This tutorial follows a small three-helix binder, 86 residues long, against a DUF86 domain-containing protein from Synechococcales. The structures here come from computation, and so do the verdicts on binding: no experiment stands behind either.

Target: MQRNSSAYLNDILEAASAIQDATAGIDESTYSATRLIRSSVEREFIIIGEALKVIAQRDPQLFAAIPEGRQIIDFRNLLAHEYLKVSDRVVLGAIQTDLPVLVQLATS
Starting binder: MERRRKRRIIRRYRRRFQRFKRRYRRSGRGSRRADKILARLDRRFDEAEKNLEDDDEFPSHLIVIRVLTALAILLVLAIELRERRR

This is the structural model for those sequences.
Amino acid sequence: MQRNSSAYLNDILEAASAIQDATAGIDESTYSATRLIRSSVEREFIIIGEALKVIAQRDPQLFAAIPEGRQIIDFRNLLAHEYLKVSDRVVLGAIQTDLPVLVQLATS
Amino acid sequence: MERRRKRRIIRRYRRRFQRFKRRYRRSGRGSRRADKILARLDRRFDEAEKNLEDDDEFPSHLIVIRVLTALAILLVLAIELRERRR
Repeated sequence: MQRNSSAYLNDILEAASAIQDATAGIDESTYSATRLIRSSVEREFIIIGEALKVIAQRDPQLFAAIPEGRQIIDFRNLLAHEYLKVSDRVVLGAIQTDLPVLVQLATS
Repeated sequence: MERRRKRRIIRRYRRRFQRFKRRYRRSGRGSRRADKILARLDRRFDEAEKNLEDDDEFPSHLIVIRVLTALAILLVLAIELRERRR
């Protein structure tokens, strides 16, 4: 039996919460120095990307309307190619500022 | 890179996001949570266009806004799938 749609939303929110937990209260120097934290963040974004693939299969009409929809489906490749070029300070700032707001809005 | 060019690049990505919003609205679906997520992304683009970063960090900020846009779209789609089953 296929998983229902709320399970995929929960997977996304759980992965986002794990990123928040792993980076809560740390500064850039700790983030840059701690491979376990950076690897955990990367892994959780990969999980989010896998959920996107499933959601796109479930609503192909709505997803087909998304610009660059194929690139969004391959979210993991986007992260792998671009992630190593991204400043750790900028990444951590987004995780600690932007991500919690999106998670809160999705759960409230 | 000149501020005009940086703003033009951000606006290119913003137009892609606006296209998604129009198609989402045409689908006849909507929820309070999805609308708030989309509005938050609009504010994030407003901030990016107003507060252009220096050349050394601008590429990182571009990647971040692209990732945030993909995440926002993903959350909206996931919410829509859940709402359709109700």

In the starting pose, the binder's helix 1 leans on a target loop around P67 and E68. Helix 2 runs beside the target's D98, L105 and A106, with R40 and R44 both forming salt bridges to D98. Helix 3 carries most of the greasy contact, from V90 and F75 to L102, I48 and L9. E57, in the loop before helix 3, pairs with the target's R89.

Each round makes one or more changes to the parent, the best design so far.

## Round 1: R40Y

Problem: R40 sits on binder helix 2, where it forms a salt bridge with the target's D98 and rests against V101 and L105. Does R40Y make the binder bind the target better?

Solution: Yes, predicted binding goes up, and R40Y joins the parent. Y40 swaps the salt bridge for an H-bond to D98 and adds contact with L102 while keeping V101 and L105. A likely reason is that tyrosine offers both a polar group for D98 and an aromatic ring for the greasy residues nearby.

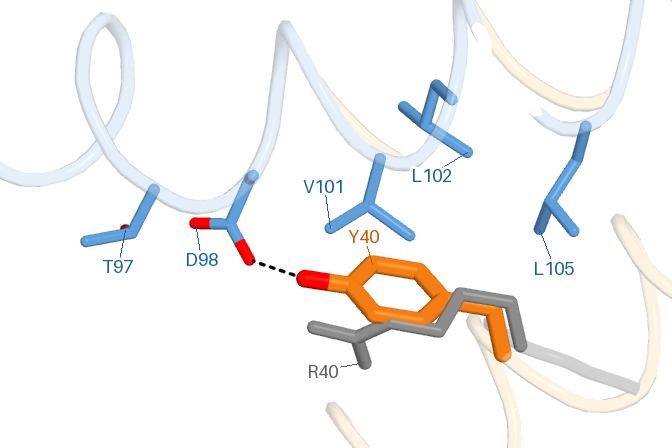
Close-up of R40Y, with the old side chain in gray, the new one in orange and the target's T97, D98, V101, L102 and L105 in blue. Dashes in these pictures mark polar contacts in a single prediction; the text follows the consensus of the predictions, so the two can differ.

## Round 2: A70L

Problem: A70, on binder helix 3, touches the target's F75. Leucine is larger and greasier. Is A70L an upgrade?

Solution: No, more of a sidegrade by prediction, so the parent stays as it is. L70 still meets F75 and no other target residue. Nearby, L74 picks up I55 and R23 gains an H-bond to the backbone of Q61. The extra bulk seems to find little new surface of its own.

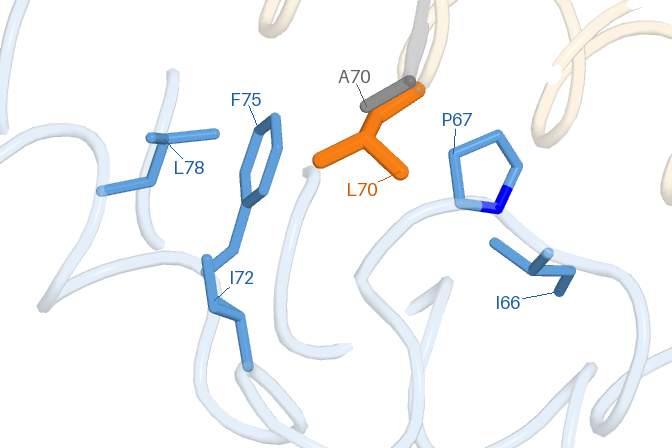
Close-up of A70L with the target's I66, P67, I72, F75 and L78.

## Round 3: S60A

Problem: S60 is near the start of binder helix 3. It touches the target's V86 and V90 and makes an H-bond to the backbone of S87. Alanine cannot make that bond. With S60A, is binding to the target tightened or loosened?

Solution: Seemingly neither, according to the model, and the parent is unchanged. A60 keeps V86 and V90 and loses only the H-bond, which suggests that the bond counts for little here.

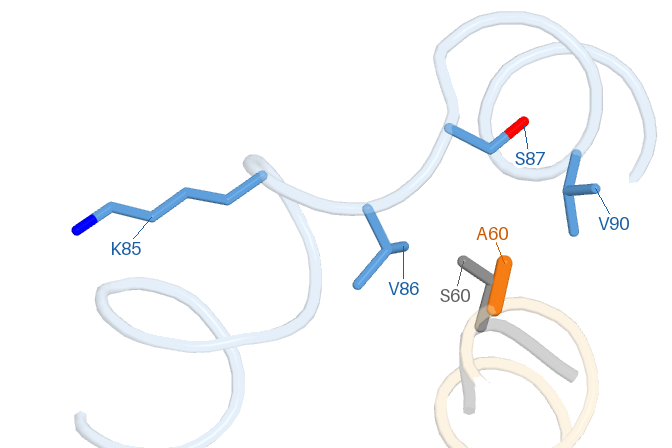
Close-up of S60A with the target's K85, V86, S87 and V90.

## Round 4: R23Y + Y40V

Problem: R23, on binder helix 1, touches the target's A65 and P67. Y40 holds its H-bond to D98 and lies against V101, L102 and L105. Does R23Y + Y40V make the binder bind better?

Solution: No, it is predicted to bind far worse, and the parent stands. Y23 keeps A65 but drops P67. V40 keeps V101 and L102 but loses D98 and L105. Valine has no polar group to offer D98, which may be part of the cost, though the pair cannot be separated.

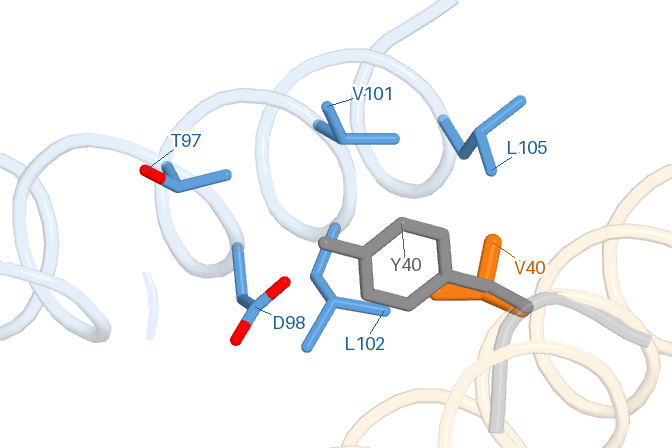
Close-up of Y40V with the target's T97, D98, V101, L102 and L105.

## Round 5: L41A + L75R

Problem: L41, on binder helix 2, only grazes the target's L102. L75, on helix 3, sits against L102 and A106. Is L41A + L75R an upgrade?

Solution: No, a steep downgrade in the prediction, so neither change is kept. The pose shifts. A41 touches nothing on the target, while R75 reaches L13, L102, V103 and A106. More contacts do not help here, perhaps because a charged side chain sits poorly among greasy ones. L41A may also contribute.

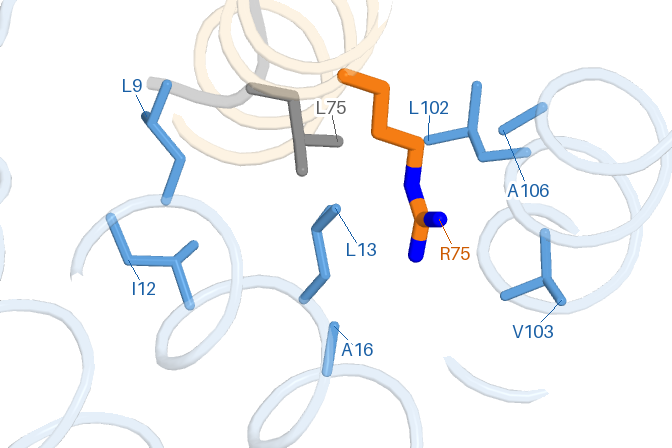
Close-up of L75R with the target's L9, I12, L13, A16, L102, V103 and A106.

## Round 6: V67I + L75N

Problem: V67, on binder helix 3, rests on the target's L79. L75 again meets L102 and A106. With V67I + L75N, is binding tightened or loosened?

Solution: Loosened, by the model's estimate, and the parent carries on. I67 merely brushes L78, and N75 keeps A106 but loses L102. Elsewhere L71 loses L102 and L74 loses I48. Polar asparagine is a plausible poor match for this greasy patch, but V67I came with it.

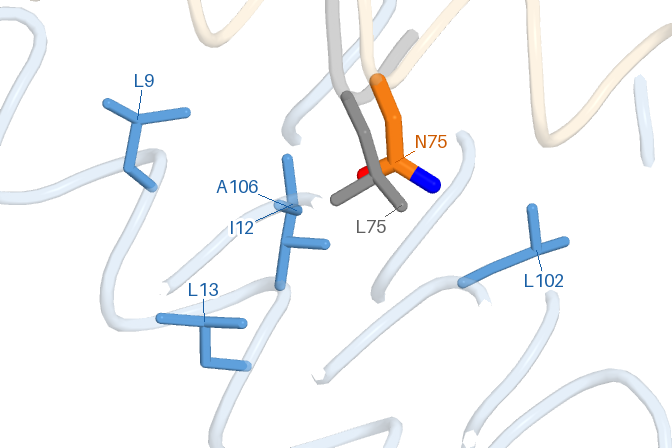
Close-up of L75N with the target's L9, I12, L13, L102 and A106.

## Round 7: V64E

Problem: V64, on binder helix 3, lies against the target's V90 and A94. Glutamate brings a negative charge. Does V64E make the binder bind better?

Solution: No, predicted binding is far worse, and V64 stays. E64 still touches V90 and A94, but its charge now sits close to D98, which is also negative. Repulsion between the two is a likely reason. E57 also loses its contact with V90.

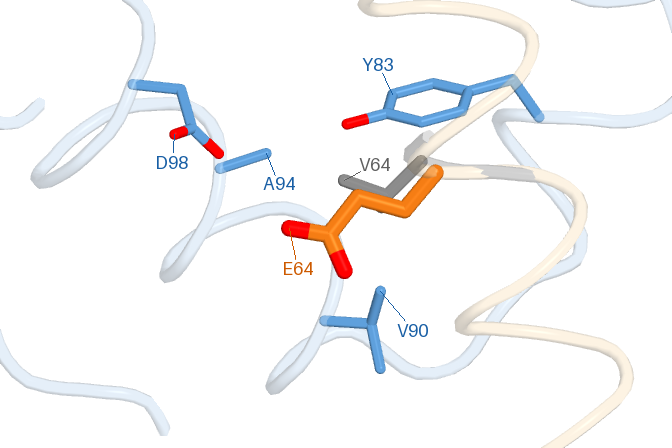
Close-up of V64E with the target's Y83, V90, A94 and D98.

## Round 8: E57D

Problem: E57, in the binder loop before helix 3, has an H-bond to the target's S87, a salt bridge with R89 and contact with V90. Aspartate keeps the charge on a shorter side chain. Is E57D an upgrade?

Solution: No, more of a sidegrade as predicted, and E57 remains in the parent. D57 keeps only the H-bond to S87, probably because it is too short to reach the rest. The lost contacts do not explain why the prediction hardly moves.

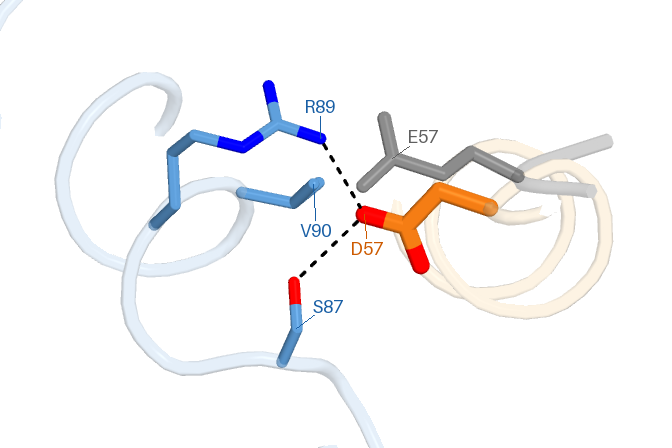
Close-up of E57D with the target's S87, R89 and V90.

## Round 9: F20Q + L77I

Problem: F20, on binder helix 1, touches the target's I66. L77, on helix 3, touches L62 and I66. With F20Q + L77I, is binding tightened or loosened?

Solution: Tightened, the prediction says, and both changes join R40Y in the parent. The pose shifts. Q20 now meets P67 and E68 and makes an H-bond to the backbone of E68, while I77 keeps L62 and I66. F17 and Y24 gain P67 as well. Polar glutamine may suit this loop better than phenylalanine, but the two changes share the credit.

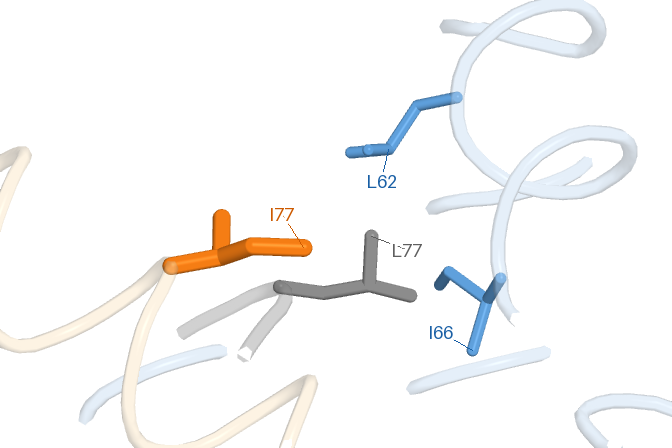
Close-up of L77I with the target's L62 and I66, the old binder laid onto the new pose.

## Round 10: L41I + P59R

Problem: In the new parent L41 just grazes the target's E68, and P59, at the start of binder helix 3, touches nothing on the target. Does L41I + P59R make the binder bind better?

Solution: No, it is expected to bind far worse, and neither change is kept. The pose shifts, and neither new residue touches the target. F17 loses P67, Y24 loses A65 and Q20 loses its H-bond to the backbone of E68. This pair alone cannot show which change matters.

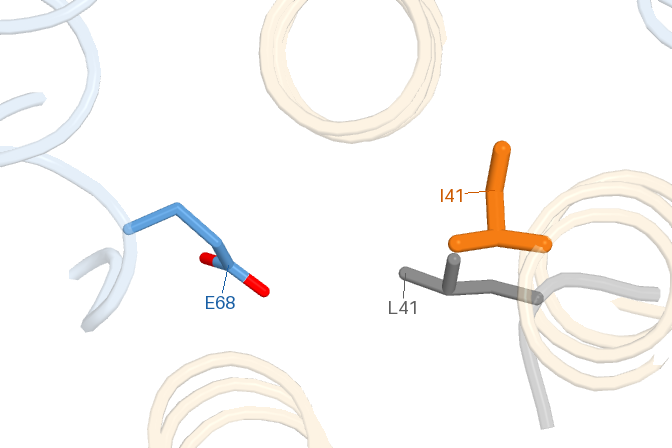
Close-up of L41I with the target's E68.

## Round 11: Y24F + V67L

Problem: Y24, on binder helix 1, touches the target's A65 and P67. V67, on helix 3, now meets Q71, I72 and F75. Is Y24F + V67L an upgrade?

Solution: No, a downgrade by computation, so the parent holds. The pose shifts and F24 loses all contact with the target. L67 keeps F75 and gains L78 and L79, but gives up Q71 and I72. Q20 moves to Q71, away from P67 and E68. The larger leucine may disturb the fit, though Y24F could matter as much.

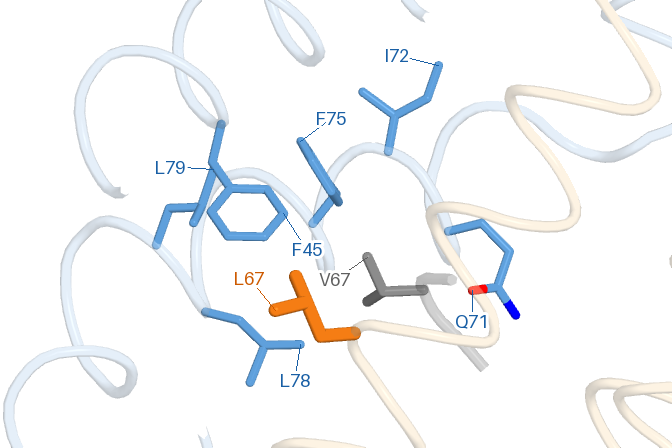
Close-up of V67L with the target's F45, Q71, I72, F75, L78 and L79.

## Round 12: I63R + L74K

Problem: Both residues are on binder helix 3. I63 touches the target's F75 and V86, and L74 touches I12, L52 and I66. With I63R + L74K, is binding tightened or loosened?

Solution: Loosened, the model suggests, and the parent stays. R63 keeps only V86, and K74 keeps L52, finds I72 and loses I12 and I66. Two positive charges in greasy surroundings are a plausible cost, with no way to divide it between them. The pose shifts too, and helix 1 loses contacts with P67 and E68.

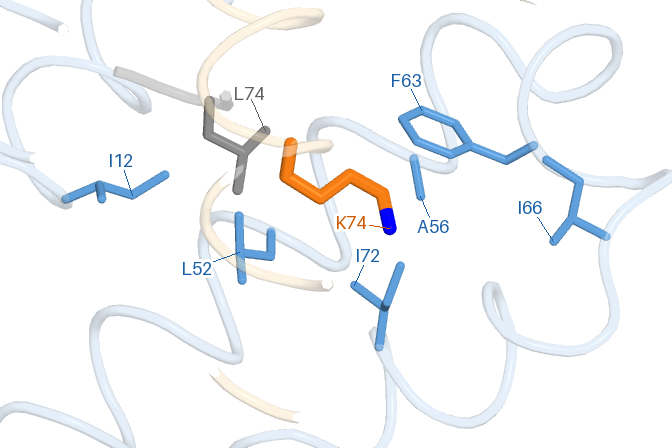
Close-up of L74K with the target's I12, L52, A56, F63, I66 and I72.

## Round 13: A48M

Problem: A48, on binder helix 2, has no steady contact with the target. Methionine is much larger. Does A48M make the binder bind better?

Solution: No, it is predicted to bind worse, and A48 stays. M48 touches nothing on the target either. Away from the change, F17 and Y24 lose P67, and Q20 loses its H-bond to the backbone of E68. The contacts do not show how residue 48 causes this.

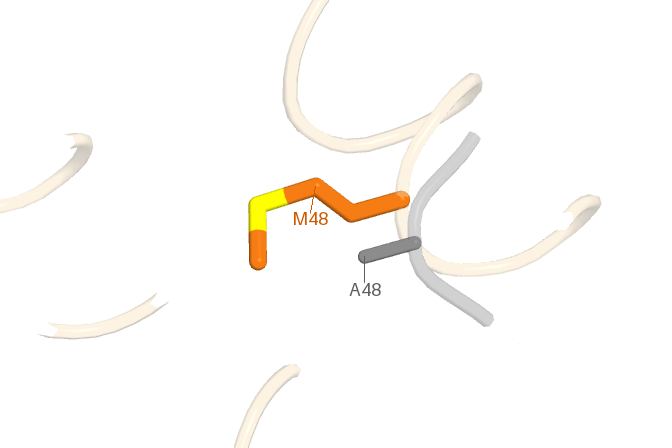
Close-up of A48M, with no target residue close enough to be drawn.

## Round 14: P59R

Problem: P59 returns, this time changed alone. It still touches nothing on the target. Is P59R an upgrade?

Solution: No, a large downgrade in the prediction, and P59 is kept. The pose shifts, R59 only skims the target's K85, and helix 1 again loses contacts with P67, A65 and E68. So P59R is enough by itself for a large predicted loss. Proline is often at home in the first turn of a helix, so its removal may disturb the binder itself.

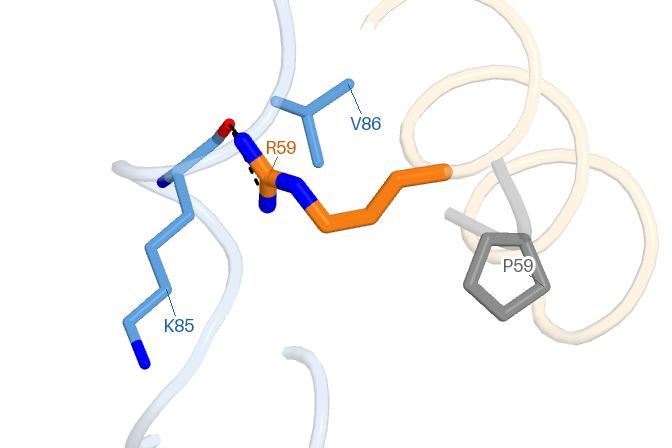
Close-up of P59R with the target's K85 and V86, the old binder laid onto the new pose.

## Round 15: I63K + V64F

Problem: I63 touches the target's F75 and V86. Its neighbor V64 touches F75, V90 and A94. With I63K + V64F, is binding tightened or loosened?

Solution: Loosened, and heavily, in the model's view, so the parent is unchanged. K63 has no steady target contact. F64 keeps F75 and A94, adds F45 and V91, and loses V90. Charged lysine seems a poor replacement for greasy isoleucine, but the larger F64 may share the blame.

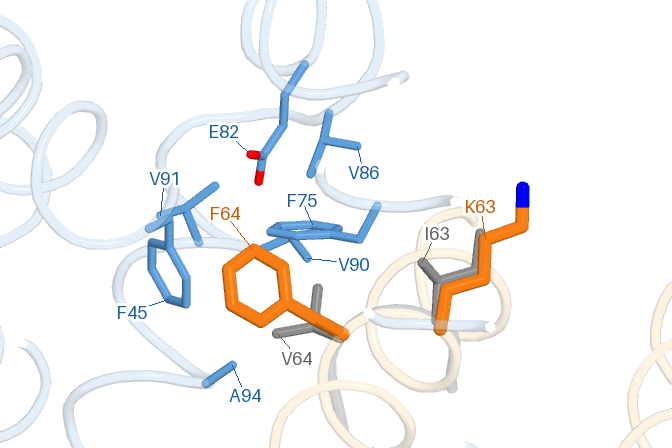
Close-up of I63K and V64F with the target's F45, F75, E82, V86, V90, V91 and A94.

## Round 16: R44Q + L68F

Problem: R44, on binder helix 2, forms a salt bridge with the target's D98. L68, on helix 3, sits against F45, A94 and L99. Does R44Q + L68F make the binder bind better?

Solution: No, predicted binding gets worse, and both old residues stay. Q44 has only a faint touch on D98, and being neutral it cannot form a salt bridge, a likely part of the loss. F68 gains I95 and D98 but gives up F45. The round does not separate the two.

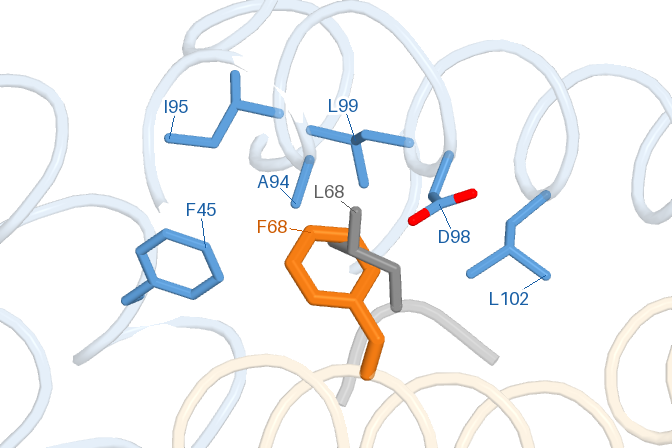
Close-up of L68F with the target's F45, A94, I95, D98, L99 and L102.

## Round 17: F17V + I37V

Problem: F17, on binder helix 1, touches the target's P67 and E68. I37, on helix 2, touches L102, L105 and A106. Is F17V + I37V an upgrade?

Solution: No, a downgrade as modelled, and the parent keeps F17 and I37. V17 loses the target entirely, and V37 keeps L102 and L105 but not A106. Both side chains are smaller, so reduced reach is a reasonable guess for the pair.

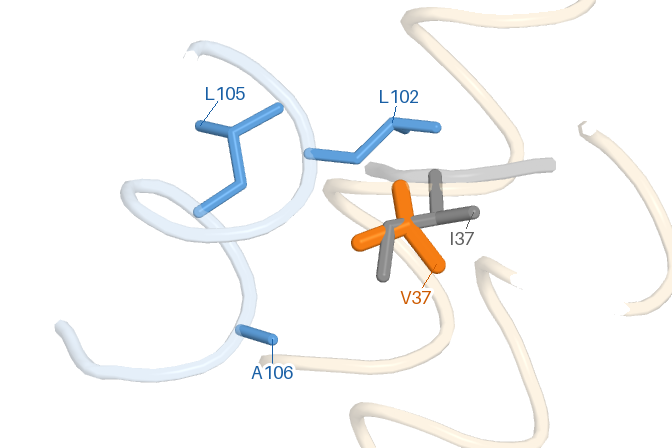
Close-up of I37V with the target's L102, L105 and A106.

## Round 18: A78W

Problem: A78, on binder helix 3, touches the target's L9 and L13. Tryptophan is far larger and can also make an H-bond. With A78W, is binding tightened or loosened?

Solution: Loosened, by prediction, and A78 stays. W78 keeps L9 and L13, adds A106 and T107 and makes an H-bond to N10. Meanwhile F17 loses P67, Y24 loses A65 and Q20 loses its H-bond to the backbone of E68. The bulk may gain contacts locally at the expense of the fit elsewhere.

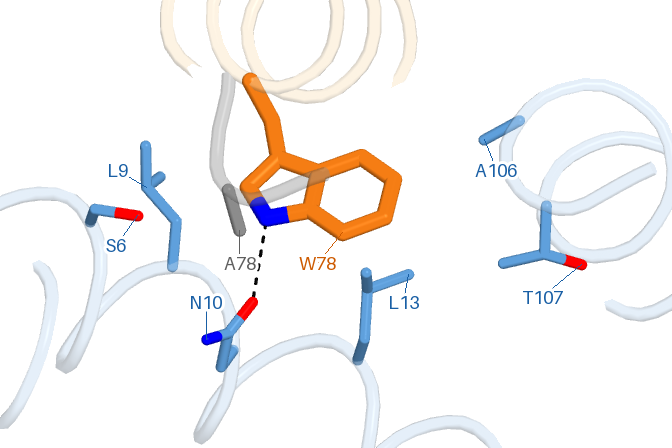
Close-up of A78W with the target's S6, L9, N10, L13, A106 and T107.

## The best design and what this target wants

The best design is the start plus R40Y, F20Q and L77I, and it is predicted to bind far better than the start.

Final binder: MERRRKRRIIRRYRRRFQRQKRRYRRSGRGSRRADKILAYLDRRFDEAEKNLEDDDEFPSHLIVIRVLTALAILLVIAIELRERRR

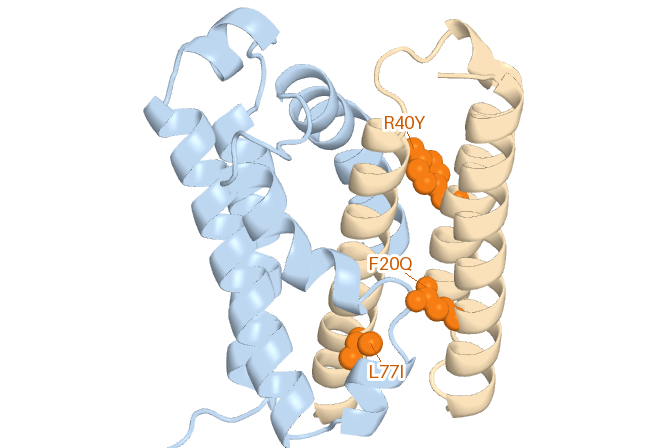
The whole final complex, target in pale blue and binder in pale orange, with the side chains that differ from the start, at 20, 40 and 77, as orange spheres.

The predictions favor a binder that covers the target's greasy helices and treats its charged edge with care.

Beside D98, tyrosine at 40 is the clearest gain, since it was changed alone. Valine there fares badly, though R23Y came with it. R44 adds a salt bridge to D98, and losing it goes with a worse result, in company with L68F. Negative charge nearby is best avoided, as V64E shows by itself.

On helix 3, positions 63, 64, 74 and 75 favor greasy side chains. Charged or polar replacements lose at each, though only V64E was tested alone. Bigger is not better either: A78W loses despite its new contacts, and both I and L at 67 lose, each alongside another change.

Around P67 and E68, F17, Q20 and Y24 work as a group. Glutamine at 20 can bond to the loop's backbone, but its gain is shared with L77I.

Two positions matter without steady target contact: P59 and A48 are best left alone. Positions 57, 60 and 70 look forgiving, at least for the single changes tried there, E57D, S60A and A70L.